# Minibinder design against a cyclic nucleotide-binding domain-containing protein

The target is a cyclic nucleotide-binding domain-containing protein from Desulfocapsaceae, and the chain shown may be only one domain of it. The starting binder is a 66-residue minibinder.

Target sequence: MSWSQENGNRPVPELQQNLEILKEVPFFEGFPPEVMKLLAYLSVRGDYEEGDILFETGDDPGIAFAVVTGELAVYREGNKGEERLRSYNQGEFLGTFSLIGPMPSLFTMKATTTTRLLIVNREQFSKVMDQHKELGPLLRKAILKQLRRWEQANIEELESCCLQKVGVTLL

Starting binder sequence: MDDAADDWQLFVLDVAYGLKYFANSGGSNPKEYRREIKKAIDEAEEILDKIDKIEEEEEKKKKKKK

A model of the two together, with the target as the first chain:
Amino acid sequence: MSWSQENGNRPVPELQQNLEILKEVPFFEGFPPEVMKLLAYLSVRGDYEEGDILFETGDDPGIAFAVVTGELAVYREGNKGEERLRSYNQGEFLGTFSLIGPMPSLFTMKATTTTRLLIVNREQFSKVMDQHKELGPLLRKAILKQLRRWEQANIEELESCCLQKVGVTLL
Amino acid sequence: MDDAADDWQLFVLDVAYGLKYFANSGGSNPKEYRREIKKAIDEAEEILDKIDKIEEEEEKKKKKKK
């Protein structure tokens, strides 16, 4: 049997790919399998080209997302124009706090190459949590753990360059 | 009880946004900034422990009424 286009193009179903991606996100650690499947079902893919803007400074994005392929970067207006602060690649999950409430961005986020994201919408996440109110304590512990991760990262980086590190961990 | 948990979530969002804002602005005293953020996160944890205890007590009361 040769490796043909017909046989060689049997991709993993998108829902199963979404589930595997979300299961790797530390924020969702301990969430029941049926909740994770629902989140995977409600998640959407976003496709971006080099230079596309995901959101700008001052926007409330209302999403969290994983970089499935490609690269994103955050920018800030500086004295000599727009300054690139940090990039994000495959395997990173960003925007966790946007899932639980309004979180206006301090930065402009752009795709720096052809990029595909897996996107979790705040409104859909909120509906899932409302349907599973027993998860409240788990969610609150996950939120506190995320703040502690930010705190630790900031302690380690404050001496070198606060702006390069903090702005990106808060996404 | 749900109001307390909702208030906690709003407080945490304020802490997270404050961390972003002060770190981005490059505040004049990084050590003082770090202390204030740590203090706020510690307070969030203390409040969460109280919420958990209240929810535990309410669960026990529901079981007694059955």
């Amino acid at each position: 049997m040769s490796w043909s286009q017909e046989n060689g193009n049997r991709p993993v179903p998108e829902l199963q790919q979404n589930l595997e991606i979300l299961k790797e996100v530390p924020f969702f650690e301990g969430f029941p399998p049926e909740v994770m499947k629902l989140l995977a079902y409600l998640s959407v893919r976003g496709d971006y080209e080099e230079g596309d803007i995901l959101f700008e400074t001052g926007d409330d994005p209302g999403i969290a997302f994983a970089v499935v392929t490609g690269e994103l970067a955050v920018y800030r207006e500086g004295n000599k124009g727009e300054e690139r602060l940090r990039s994000y690649n495959q395997g990173e999950f960003l925007g966790t706090f946007s899932l639980i409430g309004p979180m206006p961005s301090l930065f402009t986020m752009k795709a720096t190459t052809t990029t595909r994201l897996l996107i979790v919408n705040r409104e859909q996440f909120s509906k899932v949590m409302d349907q599973h109110k027993e998860l409240g304590p788990l969610l609150r512990k996950a939120i506190l753990k995320q703040l502690r991760r930010w705190e630790q990262a900031n302690i380690e980086e404050l001496e070198s360059c606060c702006l390069q590190k903090v702005g990106v961990t808060l996404l | 009880m749900d109001d307390a948990a909702d208030d906690w979530q709003l407080f945490v969002l304020d802490v997270a946004y404050g961390l972003k804002y002060f770190a981005n602005s490059g505040g004049s005293n990084p050590k003082e900034y770090r202390r204030e953020i740590k203090k706020a996160i510690d307070e969030a944890e203390e409040i969460l422990d109280k919420i958990d205890k209240i929810e535990e007590e309410e669960e026990k009361k529901k079981k007694k009424k059955k």

## The site

Every structure and every outcome on this page is computed by a prediction model; no assay has measured any of it.

The target surface combines greasy and charged patches. Its helices offer Phe97, Ile100, Ile143, Leu144, Leu147 and Trp150, interspersed with Arg140, Arg148 and Glu151. Loop residues Met103, Pro104, Leu106 and Phe107 form another hydrophobic stretch, with Arg76 on a nearby strand.

The binder lays two helices on this surface. In the starting model, helix 1 runs from Trp8, near target Arg140 and Ile143, to Asn24, near target Arg76. Helix 2 packs Ile41 on target Leu147, while Asp42, Glu45, Asp52 and Glu55 form salt bridges with basic target residues. Each candidate below changes one binder residue in the current best design, called the baseline.

## Helix 1 near the strand and loops

The first candidate is N24I. In the baseline, binder Asn24 hydrogen-bonds to target Arg76 and packs on Leu106 and Phe107. N24I probably makes almost no difference to binding, by prediction, and the baseline stays. Ile24 keeps both hydrophobic contacts and adds Gly167, but loses the hydrogen bond. The extra packing may offset the missing polar contact.

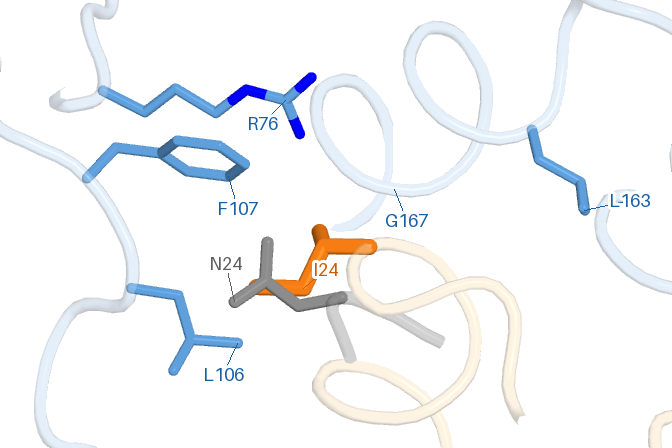
Close-up of N24I with target residues Arg76, Leu106, Phe107, Leu163 and Gly167; the old side chain is gray, the new one orange and the target blue. Here and below, any dashes link polar atoms that lie close in one sampled model; the description keeps to bonds found in a majority of the models.

The next candidate is A16K, in the middle of helix 1, where the small Ala16 sits against target Phe97. Variant A16K is annotated as strongly affinity-lowering in the prediction, so Ala16 stays. The model does not settle on a binding pose, which leaves no new contacts to read. A likely reason is that a long, charged side chain suits this spot beside an aromatic ring poorly.

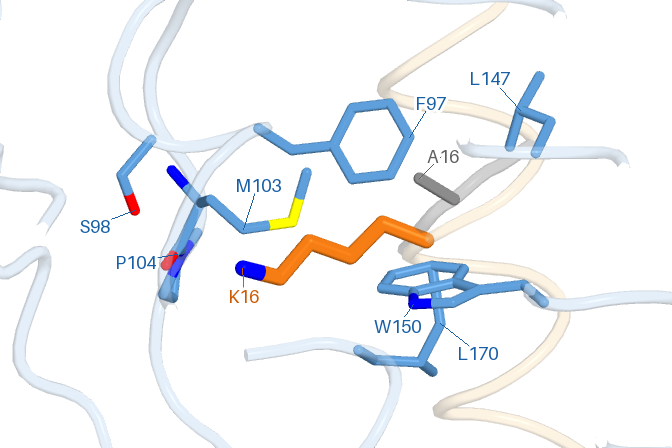
Close-up of A16K, laid onto the earlier design's pose, with target residues Phe97, Met103, Pro104 and Trp150 among those drawn.

A23L enlarges another alanine, near the end of helix 1, that packs on target Val166. The edit renders the binder less potent at binding the target, according to the model, and the baseline is unchanged. Leu23 still meets Val166 and also reaches Gly167. The contacts therefore do not explain the drop.

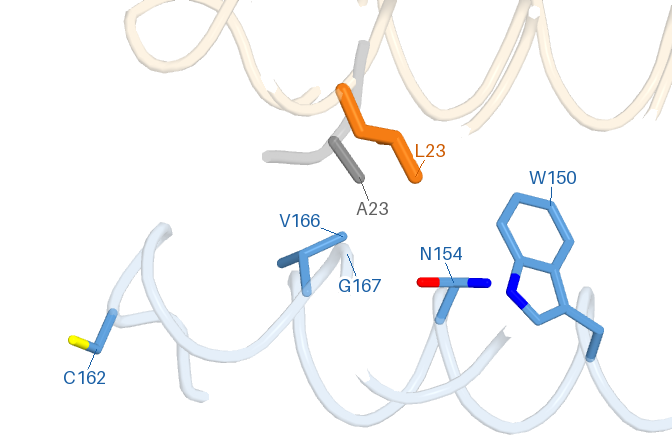
Close-up of A23L with target residues Trp150, Asn154, Cys162, Val166 and Gly167.

## Along helix 2, and back to position 20

I51A shortens a side chain towards the far end of helix 2, where Ile51 only grazes target Arg140. Benchmarked against the baseline, the I51A variant ranks higher for predicted binding and becomes the new baseline. Ala51 now packs on Arg140. Nearby, Leu48 gains Leu144 and Asp52 gains Pro137; farther off, Ala23 gains Trp150 while Asn24 loses Leu106. The smaller side chain may let this part of helix 2 sit closer to the target.

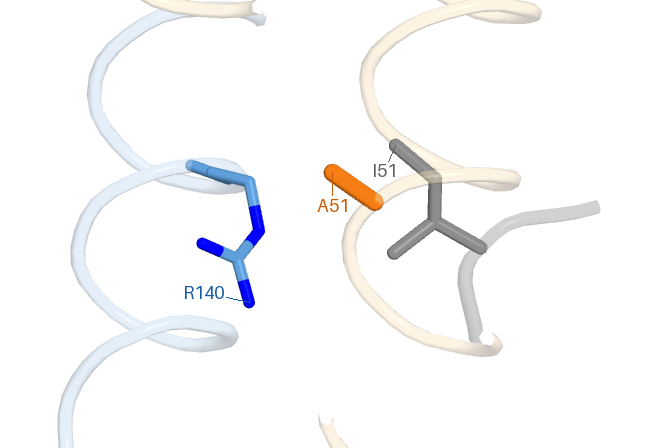
Close-up of I51A with target residue Arg140.

Y33F removes a hydroxyl group near the start of helix 2. Tyr33 has no steady contact with the target in the baseline. With Y33F, the binder may well bind the target less avidly, the model suggests, and Tyr33 is kept. Phe33 does pick up target Val166, so the contacts give no reason for the loss.

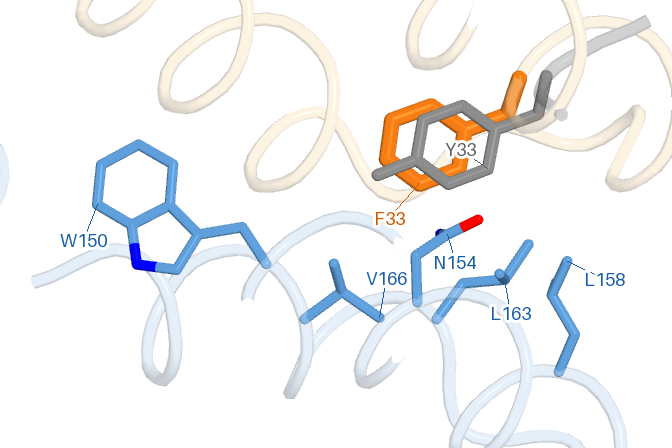
Close-up of Y33F with target residues Trp150, Asn154, Leu158, Leu163 and Val166.

K20R swaps one positively charged side chain for another on helix 1. Lys20 packs on target Leu106 and Val168. K20R probably impairs binding, by prediction, and the baseline keeps its lysine. Arg20 packs on Met103, Leu106 and Leu170, and its side chain hydrogen-bonds to the backbone of Pro104. Asn24 regains Leu106, but Ala23 loses Trp150. The new local contacts look favorable, so they do not account for the result.

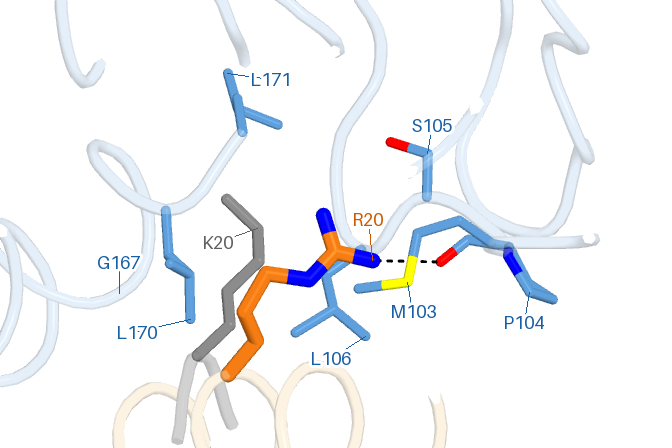
Close-up of K20R with target residues Met103, Pro104, Leu106 and Leu170 among those drawn.

## Helix 2 over the target's long helix

I37V trims a hydrophobic residue on helix 2 that packs on target Trp150 and Glu151. Variant I37V is annotated as affinity-lowering in the prediction, and Ile37 remains. Val37 still touches Trp150 but no longer Glu151, and Ala23 on helix 1 also loses Trp150. The shorter side chain probably covers less of this surface.

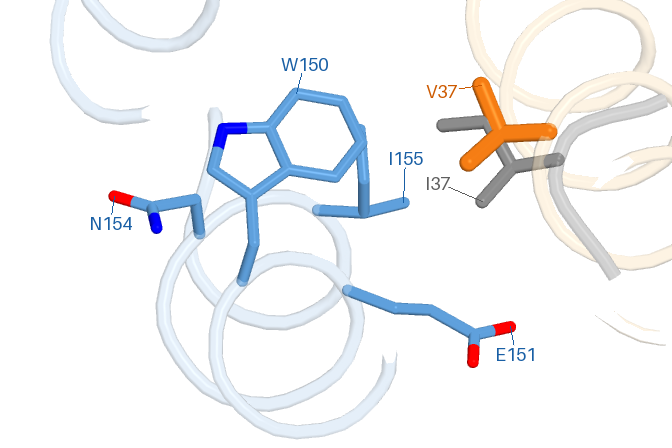
Close-up of I37V with target residues Trp150, Glu151, Asn154 and Ile155.

L48Y places an aromatic ring farther along the same helix, where Leu48 packs on target Arg140 and Leu144. The edit renders the binder far less potent at binding the target in the model's estimate, and the baseline stands. No reliable pose emerges, so its contacts cannot be described. The larger, more polar tyrosine may not fit where leucine does.

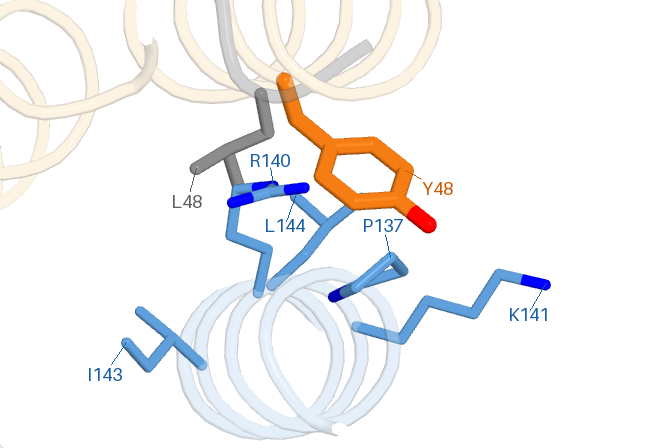
Close-up of L48Y with target residues Pro137, Arg140, Lys141, Ile143 and Leu144.

## Both helices around Arg140 and Arg148

Q9D changes a neutral side chain into a negative one near the start of helix 1. Gln9 makes only marginal contact with target Ile100. Benchmarked against the baseline, the Q9D variant ranks much lower for predicted binding, and Gln9 is retained. The model gives no dependable pose. A negative charge beside hydrophobic Ile100 is a plausible cause, though such a light contact makes the size of the drop hard to explain.

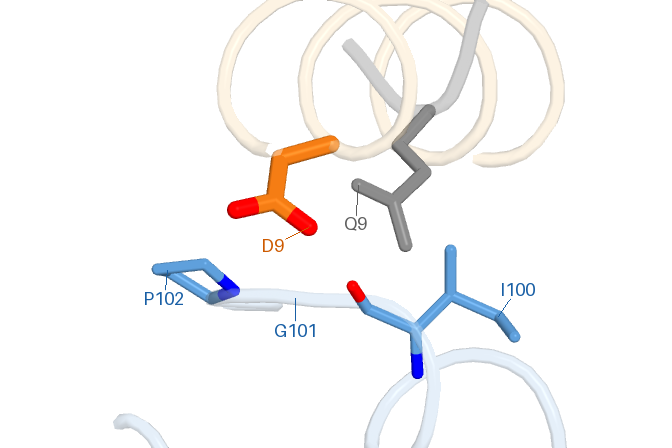
Close-up of Q9D, laid onto the earlier design's pose, with target residues Ile100, Gly101 and Pro102.

E45K reverses a charge on helix 2. Glu45 packs on target Leu144 and forms a salt bridge with Arg148. With E45K, the binder may well bind the target less avidly, according to the prediction, and the baseline keeps Glu45. Lys45 still packs on Leu144, but its salt bridge is gone, as is the one between Asp42 and Arg148. Tyr17 also loses Leu106 and Asp52 loses Pro137, while Asn24 gains Leu106. Placing a positive charge near a basic target residue is the likely problem.

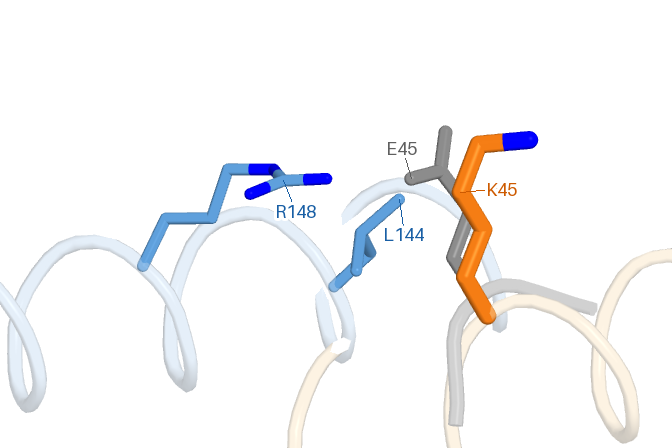
Close-up of E45K with target residues Leu144 and Arg148.

W8I replaces the large aromatic residue at the start of helix 1. Trp8 packs on target Leu139, Arg140 and Ile143. W8I probably impairs binding severely, the model predicts, and Trp8 stays in the baseline. No trustworthy pose is available for the variant. Isoleucine is hydrophobic too, so the likely loss is tryptophan's broad aromatic surface.

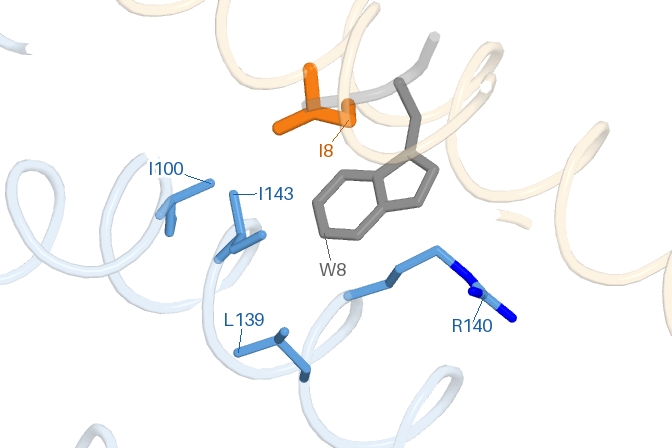
Close-up of W8I with target residues Ile100, Leu139, Arg140 and Ile143.

## Helix 1 over the hydrophobic loops

K20Q returns to position 20, this time with a neutral polar side chain. In the baseline, Lys20 packs on target Leu106 and Val168. Variant K20Q is annotated as affinity-enhancing in the prediction and is carried forward as the new baseline. Gln20 packs on Leu170 instead, and Arg34 on helix 2 loses Leu158. The gain does not come from wider contact. Since arginine, which keeps the charge, is predicted to do worse here, removing the positive charge from a largely hydrophobic area may be what helps.

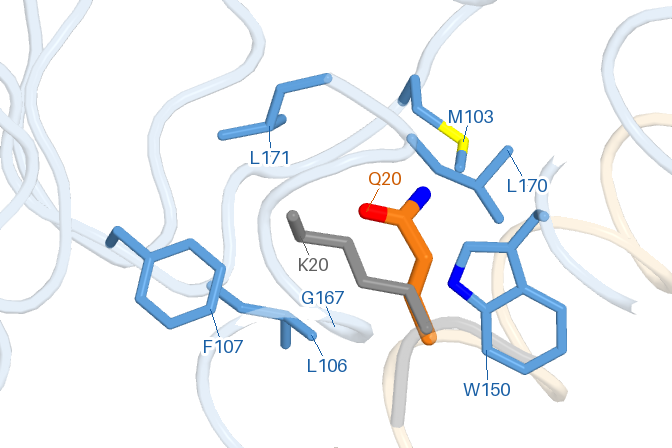
Close-up of K20Q with target residues Leu106, Trp150, Leu170 and Leu171 among those drawn.

L13V trims a hydrophobic residue on helix 1. Leu13 packs on target Phe97, Ile100 and Gly101. The edit renders the binder more potent at binding the target, by the model's reckoning, and the variant becomes the baseline. Val13 keeps Ile100 and Gly101 and exchanges Phe97 for Met103. Elsewhere, Val12 gains Ile143, Tyr21 gains Leu106, and the backbone of Asn24 hydrogen-bonds to Arg76. The smaller side chain may let its neighbors settle better against the target.

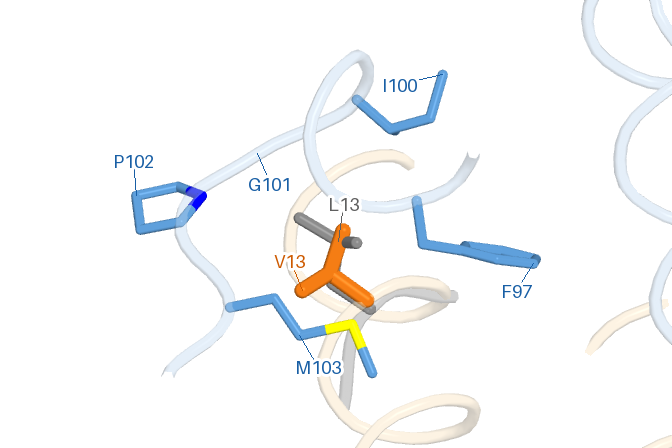
Close-up of L13V with target residues Phe97, Ile100, Gly101, Pro102 and Met103.

## Both helices across the target's helical face

K38R keeps a positive charge on helix 2, where Lys38 lies at the edge of contact with target Arg148 and Glu151. Benchmarked against the baseline, the K38R variant ranks about equally for predicted binding, so the baseline is not replaced. Arg38 packs on Glu151 and forms a salt bridge with it, but also sits close to the like-charged Arg148. These attractive and repulsive effects may roughly cancel. Arg34 also gains Leu158.

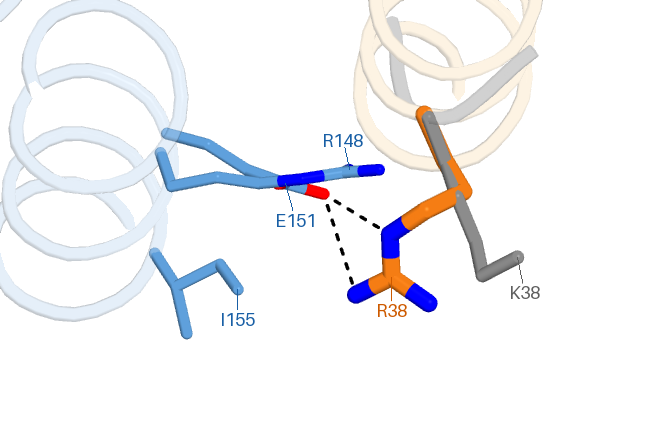
Close-up of K38R with target residues Arg148, Glu151 and Ile155.

W8E puts a negative charge in place of Trp8, which packs on target Leu139, Arg140 and Ile143. With W8E, the binder may well bind the target less avidly, the model indicates, and the tryptophan stays. Glu8 makes no steady contact, even with Arg140 nearby. Gln9 instead packs on and hydrogen-bonds to Arg140, and Asp3 forms a salt bridge with Lys133. Against that, Gln9 loses Ile100, Val12 loses Ile143 and Ala16 loses Met103. As with isoleucine, the missing aromatic surface is the likely cost.

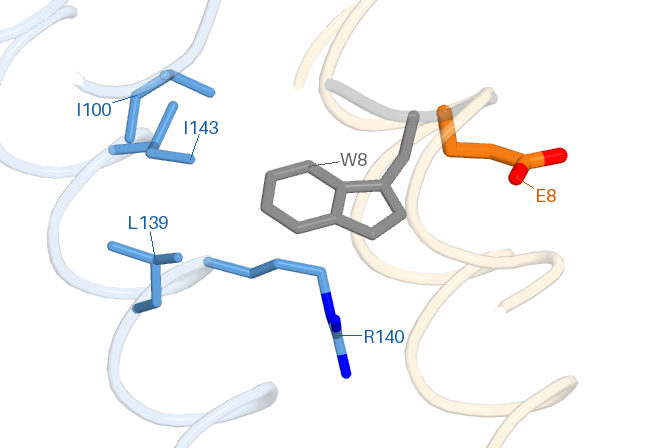
Close-up of W8E with target residues Ile100, Leu139, Arg140 and Ile143.

I37Q tests a polar side chain where Ile37 packs on target Trp150 and Glu151. I37Q probably makes little or no difference to binding, by prediction, and Ile37 is kept. Gln37 exchanges Trp150 for Asn154 and still packs on Glu151. Ala23 loses Trp150, Tyr33 gains Leu163, and Asn24 hydrogen-bonds to Arg76 through its side chain rather than its backbone. Glutamine's longer, polar side chain may suit Glu151 and Asn154 well enough to make up for the lost hydrophobic contact.

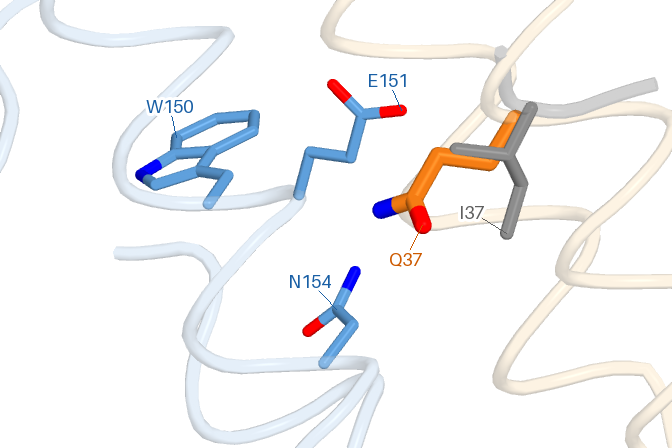
Close-up of I37Q with target residues Trp150, Glu151 and Asn154.

V12F enlarges a hydrophobic residue on helix 1 that packs on target Ile143. Variant V12F is annotated as markedly affinity-lowering in the prediction, and the baseline keeps Val12. Phe12 holds Ile143 and adds Leu147, while Asn24 gains Leu106 and Tyr33 gains Leu163. However, Val13 and Ala16 both lose Met103, and the backbone hydrogen bond from Asn24 to Arg76 disappears. The bulky ring may disturb the fit of its neighbors.

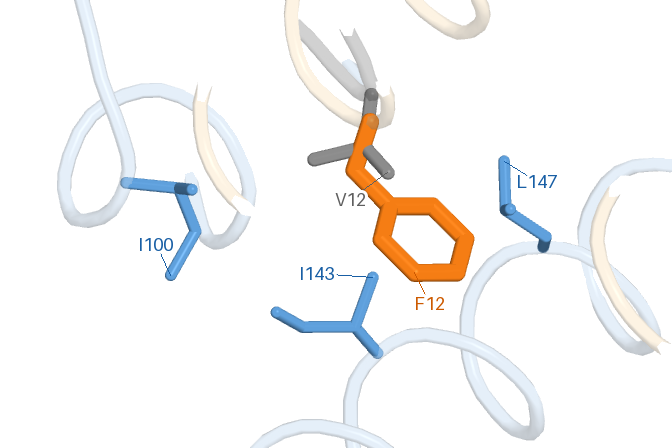
Close-up of V12F with target residues Ile100, Ile143 and Leu147.

## The best design

The overall best design carries I51A, K20Q and L13V. It is predicted to bind far better than the starting binder, with a confidently modelled interface.

Best binder sequence: MDDAADDWQLFVVDVAYGLQYFANSGGSNPKEYRREIKKAIDEAEEILDKADKIEEEEEKKKKKKK

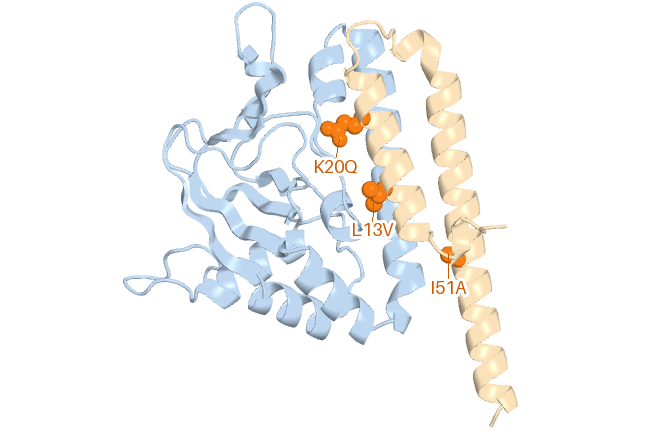
The whole final complex, with the target in pale blue, the binder in pale orange and the side chains that differ from the start as orange spheres.

## What this target wants from a binder

The predictions favor a helix 1 that is hydrophobic but closely fitted. Position 8 needs tryptophan's broad aromatic surface over target Leu139, Arg140 and Ile143; neither isoleucine nor glutamate replaces it. Valine is favored at 13 over leucine, and at 12 over phenylalanine. Alanine is preferred to lysine at 16 and to leucine at 23. Position 20, near the loops, favors neutral glutamine over lysine or arginine, and position 9 favors glutamine over aspartate. Position 24 tolerates either asparagine or isoleucine.

On helix 2, the predictions favor acidic residues facing the target's arginines: Glu45 and Asp42 towards Arg148, and Asp52 and Glu55 towards Arg140. Only position 45 is tested directly, and reversing its charge is unfavorable. Leucine suits 48 better than tyrosine, and alanine suits 51 better than isoleucine. Position 37 accepts isoleucine or glutamine but not the shorter valine, while 38 accepts lysine or arginine. Tyrosine is favored over phenylalanine at 33, for reasons the contacts leave open.

What to avoid, on these predictions, is added bulk where helix 1 lies close to the target, and positive charge facing Arg148. Added contacts alone are a poor guide: A23L, K20R and V12F all gain some and are still predicted to bind less well.